# Reading the interface between a minibinder and DctR

The starting design is an 88-residue helical minibinder that rests two of its helices against the response regulatory domain of DctR, a probable C4-dicarboxylate response regulator from Bacillus subtilis. Every structure and binding effect here is computed, and nothing has been measured.

Target sequence: KVLLIEDDPMVQEVNKDFITTVKGVTVCATAGNGEEGMKLIKEEQPDLVILDVYMPKKDGIKTLQEIRKQKLEVDVIVVSAAKDKETISLMLQNGAVDYILKPFKLERMRQALEKYK

Starting binder: ERMRAMRHLRQVLETVPRAAALMSPRDGRAHFRFNSNLLGKVLALFDEEYRRAKTPREKERVRRGLAEALENMLVNAEEAEEIARRAQ

Predicted structure:
């Protein structure tokens, strides 16, 4: 069960389509922002959150930090265009289980999901 | 710029279906078929969002969203083409 957090409907559709190609993985809900995402984490109790931070880097960081601050027991994979080591390190320090650079290959996403299963 | 993006999209559409026809790995076939249907959905979403956008700023946001979606799809189309070449 995967929750996708992505604010762009076109990017959301692409990410959802990619995620569902992995056997045994379903998208239980989608959220357009971090606040909606936090609500859906509590309601749907997903096994994994895919946090797409196409919006400013700080919004994605804040969402991940809030997940950990509230001690929600969910793994988070971050998908981001940010390539700087500082941003990547910060996401991993806040407990992201993987960090996928955009644009990403389907195989990269598949490998991340397969490792998690 | 917009015209160049649409030209690249056209090239991807022509390449992905052909690559799918050449694939032999099961995973490669799923990728190609997946991308072809996905592109249609993305373009439909773009048309709807662009029509609903009323300000230049909103239209720019919709175009940026399309560019990101297309970029991800193009990266995957290139991977699918490489897989098809290896299968030959």
């Amino acid at each position: 069960k995967v929750l996708l957090i992505e604010d762009d409907p076109m990017v959301q559709e692409v990410n959802k389509d990619f995620i569902t190609t992995v056997k045994g993985v379903t998208v239980c809900a989608t959220a357009g922002n971090g606040e909606e995402g936090m609500k859906l984490i509590k309601e749907e109790q997903p096994d994994l959150v895919i946090l797409d931070v196409y919006m400013p880097k700080k919004d994605g960081i804040k969402t991940l930090q809030e997940i950990r601050k509230q001690k929600l027991e969910v793994d988070v994979i971050v998908v981001s265009a940010a390539k700087d080591k500082e941003t990547i390190s910060l996401m991993l320090q806040n407990g992201a289980v993987d960090y996928i650079l955009k644009p990403f290959k389907l195989e990269r996403m598949r490998q991340a999901l397969e490792k998690y299963k | 710029e917009r015209m160049r993006a649409m030209r690249h999209l056209r090239q991807v559409l022509e390449t992905v279906p052909r690559a799918a026809a050449l694939m032999s790995p099961r995973d490669g076939r799923a990728h190609f078929r997946f991308n072809s249907n996905l592109l249609g959905k993305v373009l439909a979403l773009f048309d709807e969002e662009y029509r609903r956008a009323k300000t230049p700023r909103e239209k720019e946001r919709v175009r940026r969203g399309l560019a990101e979606a297309l970029e991800n799809m193009l990266v995957n189309a290139e991977e699918a083409e490489e897989i098809a070449r290896r299968a030959q």

Binder helix 2 lays Phe34, Leu38, Lys41, Val42, Leu45, Phe46 and Glu49 along the target helix that runs from Pro9 to Thr21. Binder helix 3 helps surround the target's Met10 and Val14, then reaches across to its Lys102–Leu106 segment.

Each trial makes substitutions in the template, meaning the best design so far, and is compared with it. Substitutions are carried forward only when the variant becomes the template.

## Trial 1

Q: What does Asn76→Val do to the starting design?

A: It is predicted to weaken binding. In binder helix 3, Asn76 lies against the target's Phe18 and Leu106 and hydrogen-bonds to the Leu106 backbone. Valine's side chain cannot make that bond, a possible cost, but the variant is placed too uncertainly to confirm this.

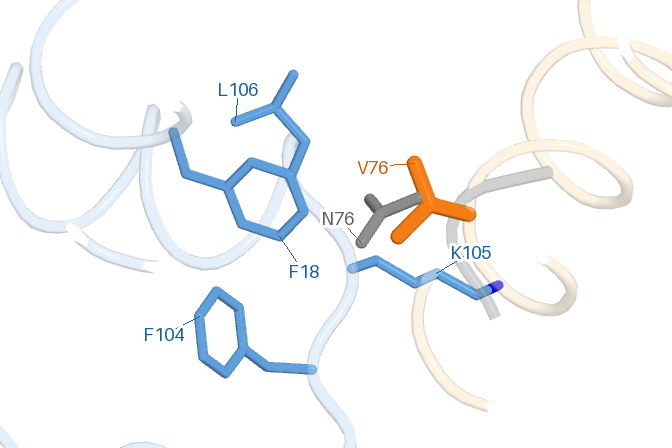
Asn76→Val is shown near target Phe18 and Leu106, with the old side chain gray, the new one orange and target residues blue. These views use one predicted model apiece and draw its polar contacts as dashes; the text goes by what most predictions agree on, which may be fewer bonds.

## Trial 2

Q: How does Phe34→Asp + Leu38→Tyr compare?

A: The pair comes out behind in the prediction. On helix 2, Phe34 covers the target's Asp17 and Thr21, while Leu38 meets its Glu13, Val14 and Asp17. Aspartate might repel Asp17, and tyrosine might crowd the site. No reliable binding arrangement emerges, and neither substitution can be singled out.

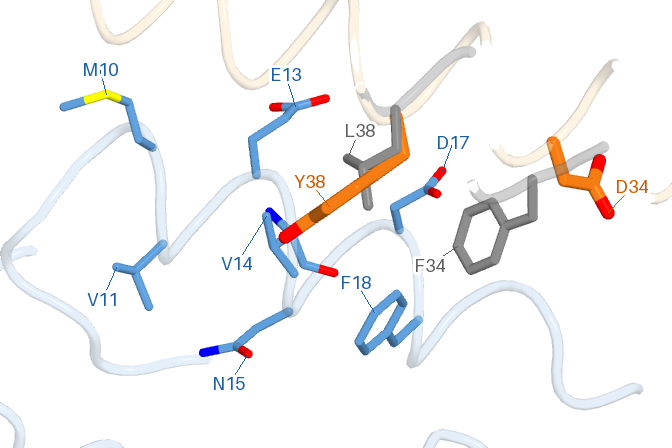
Phe34→Asp + Leu38→Tyr is overlaid on the template's pose, near target Glu13, Val14 and Asp17.

## Trial 3

Q: What follows from Arg63→Tyr?

A: This variant underperforms in silico, and its position on the target becomes uncertain. Arg63, in helix 3, has no lasting contact with the target, so the contacts do not explain the loss.

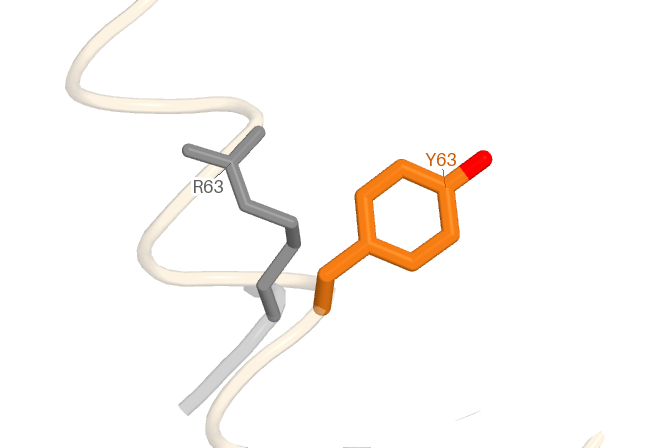
Arg63→Tyr is shown with no target residue close enough to draw.

## Trial 4

Q: What is the effect of His8→Tyr?

A: It is predicted to be harmful. His8 belongs to helix 1, outside the interface, yet the tyrosine variant has no dependable placement. The larger ring could disturb the binder's own packing, though that is conjecture.

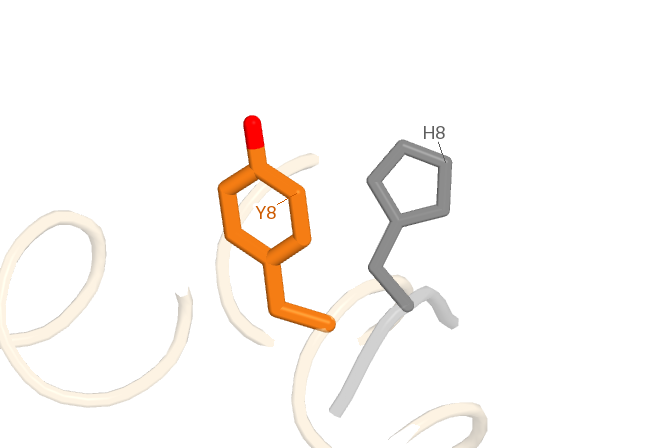
His8→Tyr appears without any target residue nearby.

## Trial 5

Q: How does the binder fare with Ala69→Met?

A: It falls behind the template in the prediction. Ala69 in helix 3 sits against the target's Met10, which several other binder side chains also surround. Methionine is nonpolar too, but much longer, and may not fit. With the variant's placement in doubt, crowding remains an inference.

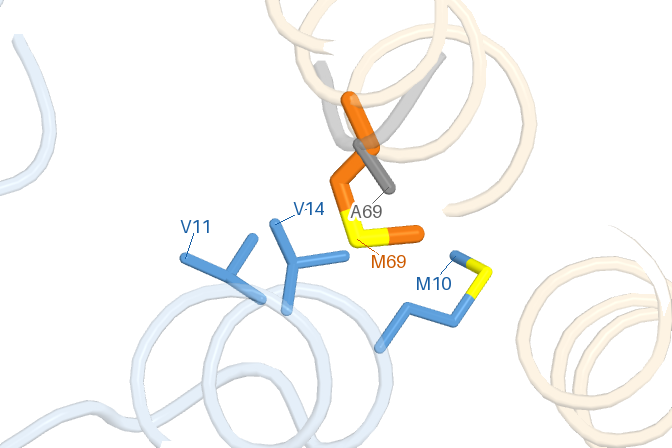
Ala69→Met is shown beside target Met10, Val11 and Val14.

## Trial 6

Q: What happens with Asn72→Gln + Asn76→Val?

A: The pair is predicted to strengthen binding, and this variant becomes the template. In helix 3, Asn72 touches only the target's Pro103. The longer glutamine also reaches Val14, Phe18 and Phe104, and hydrogen-bonds to the Phe104 backbone.

Val76 stays against the target's Phe18 and Leu106 but gives up the hydrogen bond. The binder's Glu79 now lies on Leu106 and bonds to the backbone of Leu106 and Glu107. Since Val76 alone is unfavorable in trial 1, Gln72 appears to make the difference. Whether valine adds anything alongside it is untested.

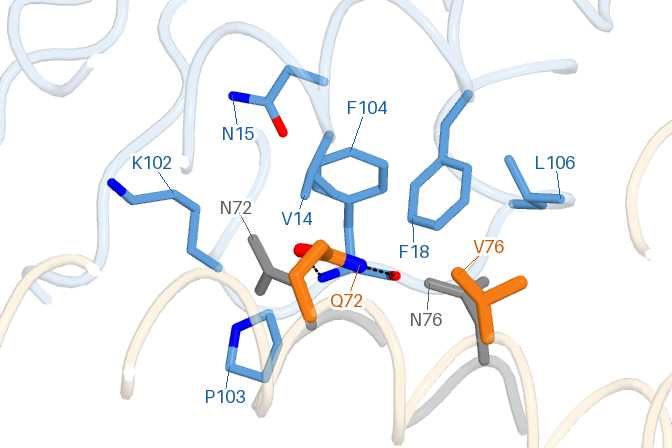
Asn72→Gln + Asn76→Val is shown among target Val14, Phe18, Pro103, Phe104 and Leu106.

## Trial 7

Q: What does Phe32→Tyr do?

A: It is predicted to weaken binding greatly, leaving no trustworthy arrangement of the complex. Phe32 in helix 2 does not steadily touch the target. An added hydroxyl could be costly if the ring is buried within the binder, but the contacts offer no answer.

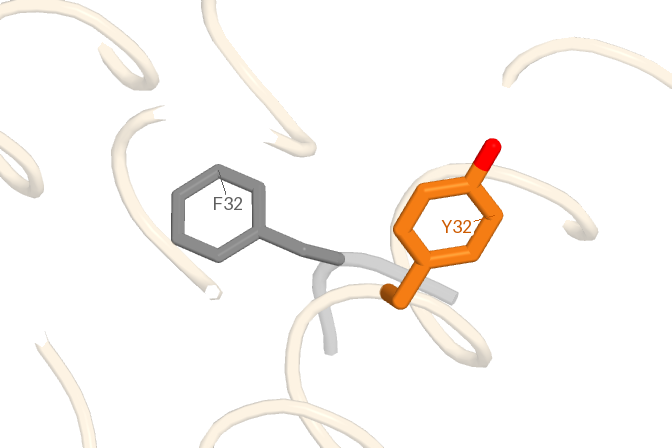
Phe32→Tyr is shown with no target residue in range.

## Trial 8

Q: How does Leu38→Phe perform?

A: It underperforms badly in silico. The template's Leu38 nestles among the target's Glu13, Val14, Asp17 and Phe18, whereas the variant cannot be placed with confidence. A rigid ring may be too bulky for this spot, which would also fit the tyrosine result in trial 2.

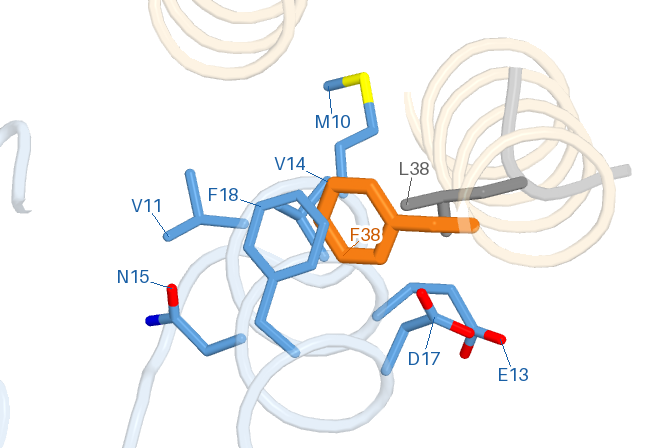
Leu38→Phe is overlaid on the template's pose, beside target Glu13, Val14, Asp17 and Phe18.

## Trial 9

Q: What comes of Lys54→Gly?

A: It is predicted to be harmless, with essentially no change. Position 54 lies in a binder loop, where glycine's flexibility is often tolerated, and neither residue keeps contact with the target. With nothing gained, the template retains Lys54.

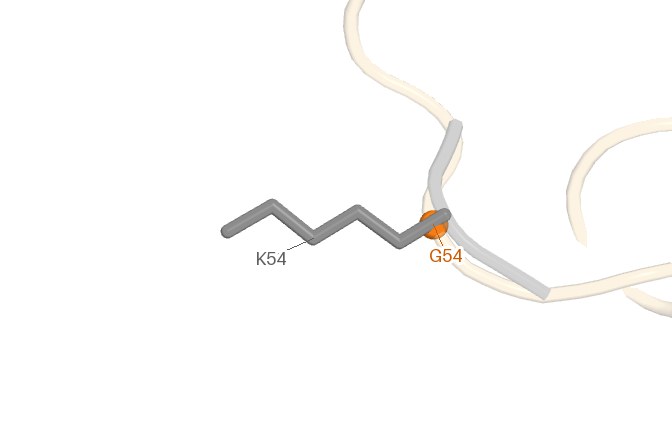
Lys54→Gly is shown with no target residue nearby.

## Trial 10

Q: What is the outcome of Glu1→Met + Arg63→Tyr?

A: The pair comes out far behind in the prediction. Neither the binder's first residue nor Arg63 in helix 3 normally engages the target, and the variant's placement is unreliable. Tyr63 is also unfavorable in trial 3, but the template differs, so the share due to Met1 is unknown.

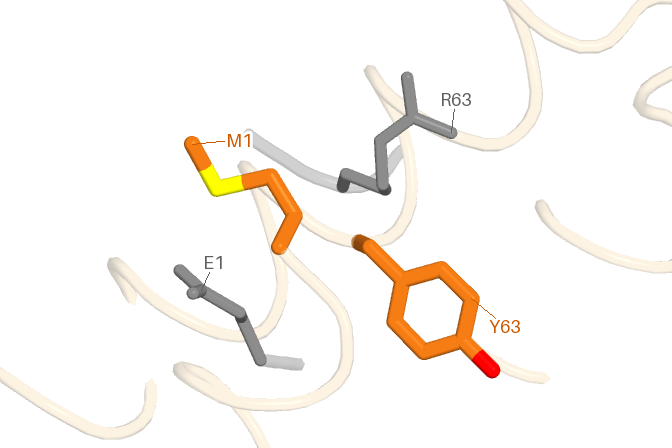
Glu1→Met + Arg63→Tyr appears with no target residue close enough to draw.

## Trial 11

Q: How does Asp27→Gln affect the design?

A: It is predicted to be very harmful, and the binder no longer settles convincingly on the target. Asp27 in helix 2 makes no persistent target contact. Losing its charge might affect that helix, but the interface gives no explanation.

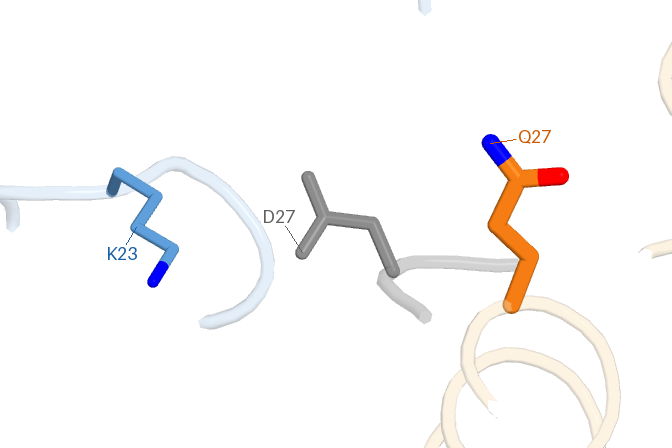
Asp27→Gln is overlaid on the template's pose, with target Lys23 drawn.

## Trial 12

Q: What about His31→Phe + Glu60→Arg?

A: In silico, this variant underperforms by a wide margin. It makes a helix 2 position more hydrophobic and reverses a charge in helix 3. Neither original residue holds a target contact and the new arrangement is uncertain, so the cause is unresolved.

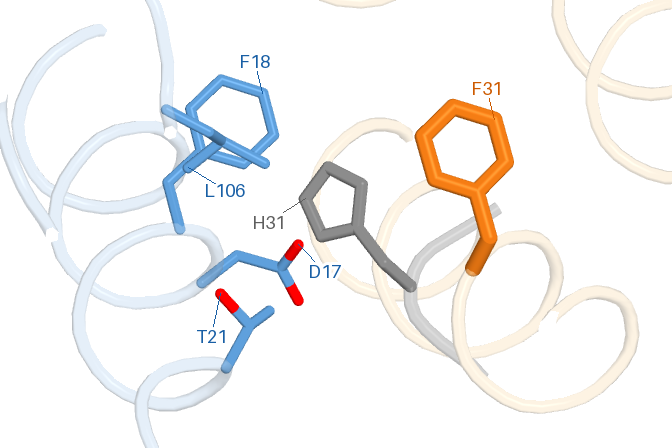
His31→Phe is overlaid on the template's pose, near target Asp17, Phe18, Thr21 and Leu106.

## Trial 13

Q: What does Glu68→Asp do?

A: It comes out far ahead in the prediction and gives the new template. Glu68 in helix 3 rests on the target's Val11 and forms a salt bridge with Lys102, but also approaches the like-charged Asp52. The shorter aspartate only grazes Val11, giving up both the salt bridge and the close approach to Asp52.

On helix 2, the binder's Phe34 regains its starting contacts with the target's Asp17 and Thr21, and Lys41 gains a salt bridge to Asp17. Relief of repulsion or crowding may let the whole binder seat better, outweighing the lost bridge.

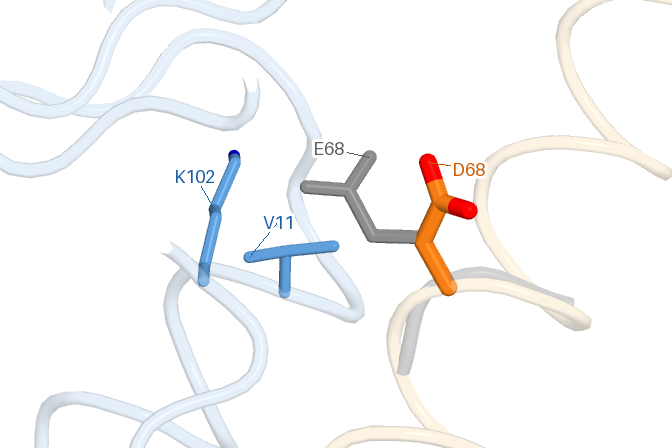
Glu68→Asp is shown beside target Val11 and Lys102.

## Trial 14

Q: How does Glu49→Trp + Arg61→His turn out?

A: Together they are predicted to weaken binding sharply. Trp49 in helix 2 meets the target's Pro9, as glutamate does, and His61 in helix 3 brushes Asp8, as arginine does. The binder's Leu45 gains contact with Pro9, but Phe34 leaves the target's Asp17 and Thr21, and Lys41 loses its bridge to Asp17. This suggests the binder tips toward Pro9, though either substitution could be responsible.

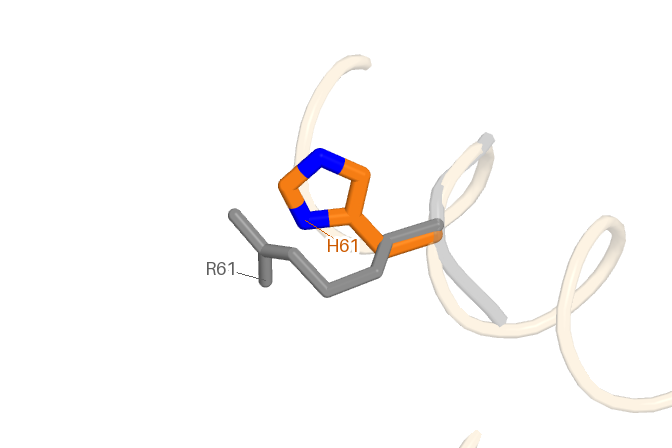
Arg61→His is shown with no target residue close enough to draw.

## Trial 15

Q: What is the result of Glu71→Arg?

A: The prediction puts it far behind the template. Both side chains lie on the target's Pro103 from helix 3, but the salt bridge from binder Lys41 to target Asp17 disappears. A positive charge may be unwelcome beside a loop carrying Lys102 and Lys105, although no direct repulsion is seen.

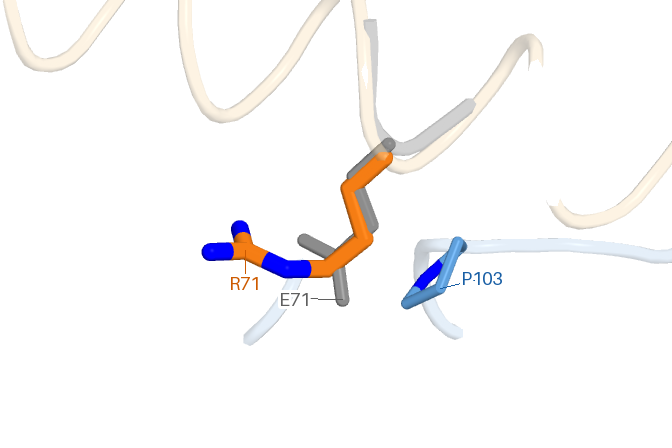
Glu71→Arg is shown against target Pro103.

## Trial 16

Q: How does Gln11→Glu fare?

A: It underperforms heavily in silico. Neither residue at this helix 1 position engages the target, yet the binder's Phe34 loses its hold on the target's Asp17, Phe18 and Thr21. The added negative charge seems to act indirectly, by a route the contacts do not reveal.

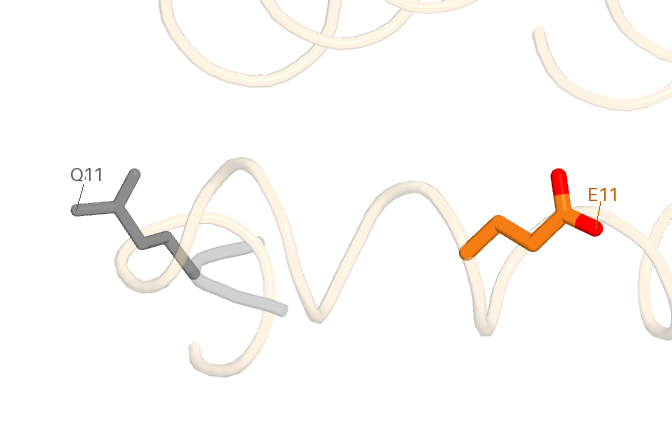
Gln11→Glu is shown with the earlier binder overlaid on the new pose and no target residue nearby.

## Trial 17

Q: What follows from Leu66→Arg + Glu82→Gln?

A: This helix 3 pair is predicted to be strongly harmful, and no credible placement remains. Leu66 helps enclose the target's Met10, while Glu82 only skims its Lys105. A charged arginine would plausibly disrupt the nonpolar enclosure, but the two substitutions are not tested separately.

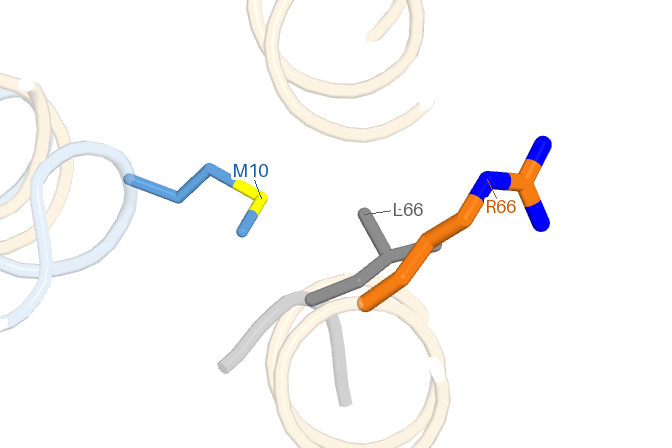
Leu66→Arg is overlaid on the template's pose, next to target Met10.

## Trial 18

Q: What does Gly65→Ala do?

A: It is predicted to weaken binding substantially. Either residue at this helix 3 position lightly touches the target's Asp8, Met10 and Val11. With alanine, however, binder Leu45 meets target Pro9, binder Glu49 nears the like-charged Asp8, and Phe34 lifts off the target's Asp17, Phe18 and Thr21. Even a methyl group may be enough to tilt the binder.

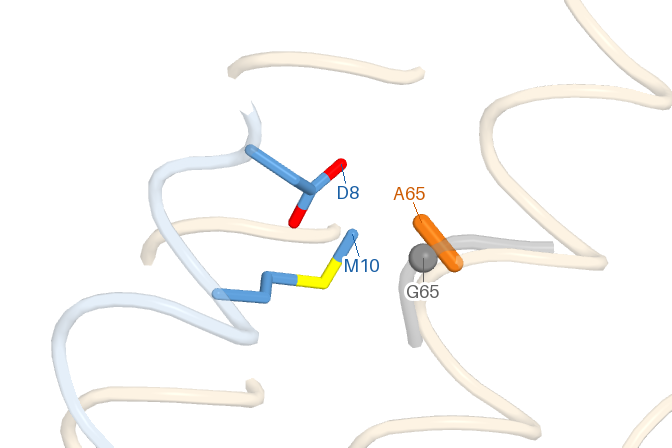
Gly65→Ala is shown beside target Asp8 and Met10.

## The resulting design

The best design is the template from trial 13, carrying Glu68→Asp + Asn72→Gln + Asn76→Val. It comes out far ahead of the start in the prediction, with a confidently modelled interface.

Final binder: ERMRAMRHLRQVLETVPRAAALMSPRDGRAHFRFNSNLLGKVLALFDEEYRRAKTPREKERVRRGLADALEQMLVVAEEAEEIARRAQ

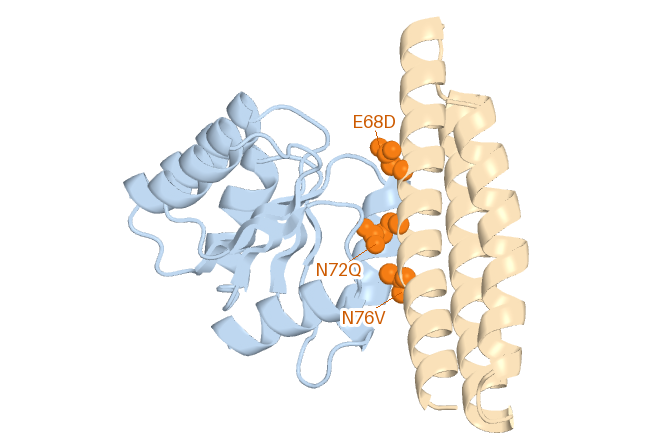
The final complex shows the target in pale blue, the binder in pale orange and the side chains that differ from the start as orange spheres.

## What this target wants from a binder

The predictions favor a nonpolar enclosure for the target's Met10, supplied by binder Val42, Leu45, Phe46, Leu66 and Ala69, with Met73 covering the target's Val14. Positions 65 and 69 seem to need very small side chains. Farther along the target helix, the favored design uses leucine at 38, an aromatic Phe34 over the target's Asp17, Phe18 and Thr21, and a positive Lys41 bridging its Glu13 and Asp17.

At the target's Pro103–Glu107 segment, the predictions favor polar side chains that reach the backbone, namely Gln72 and Glu79. Val76 is supported only alongside Gln72. Aspartate is preferred to glutamate at binder position 68, and glutamate to arginine at 71. The binder's Arg64 also hydrogen-bonds to the target's Tyr54, though it is never varied.

The predictions argue against extra bulk at 38, 65 and 69, against a long acidic side chain reaching toward the target's Asp52, and probably against charge in the Met10 enclosure. Positions off the interface also deserve caution: of those tried alone, only loop position 54 tolerates its substitution.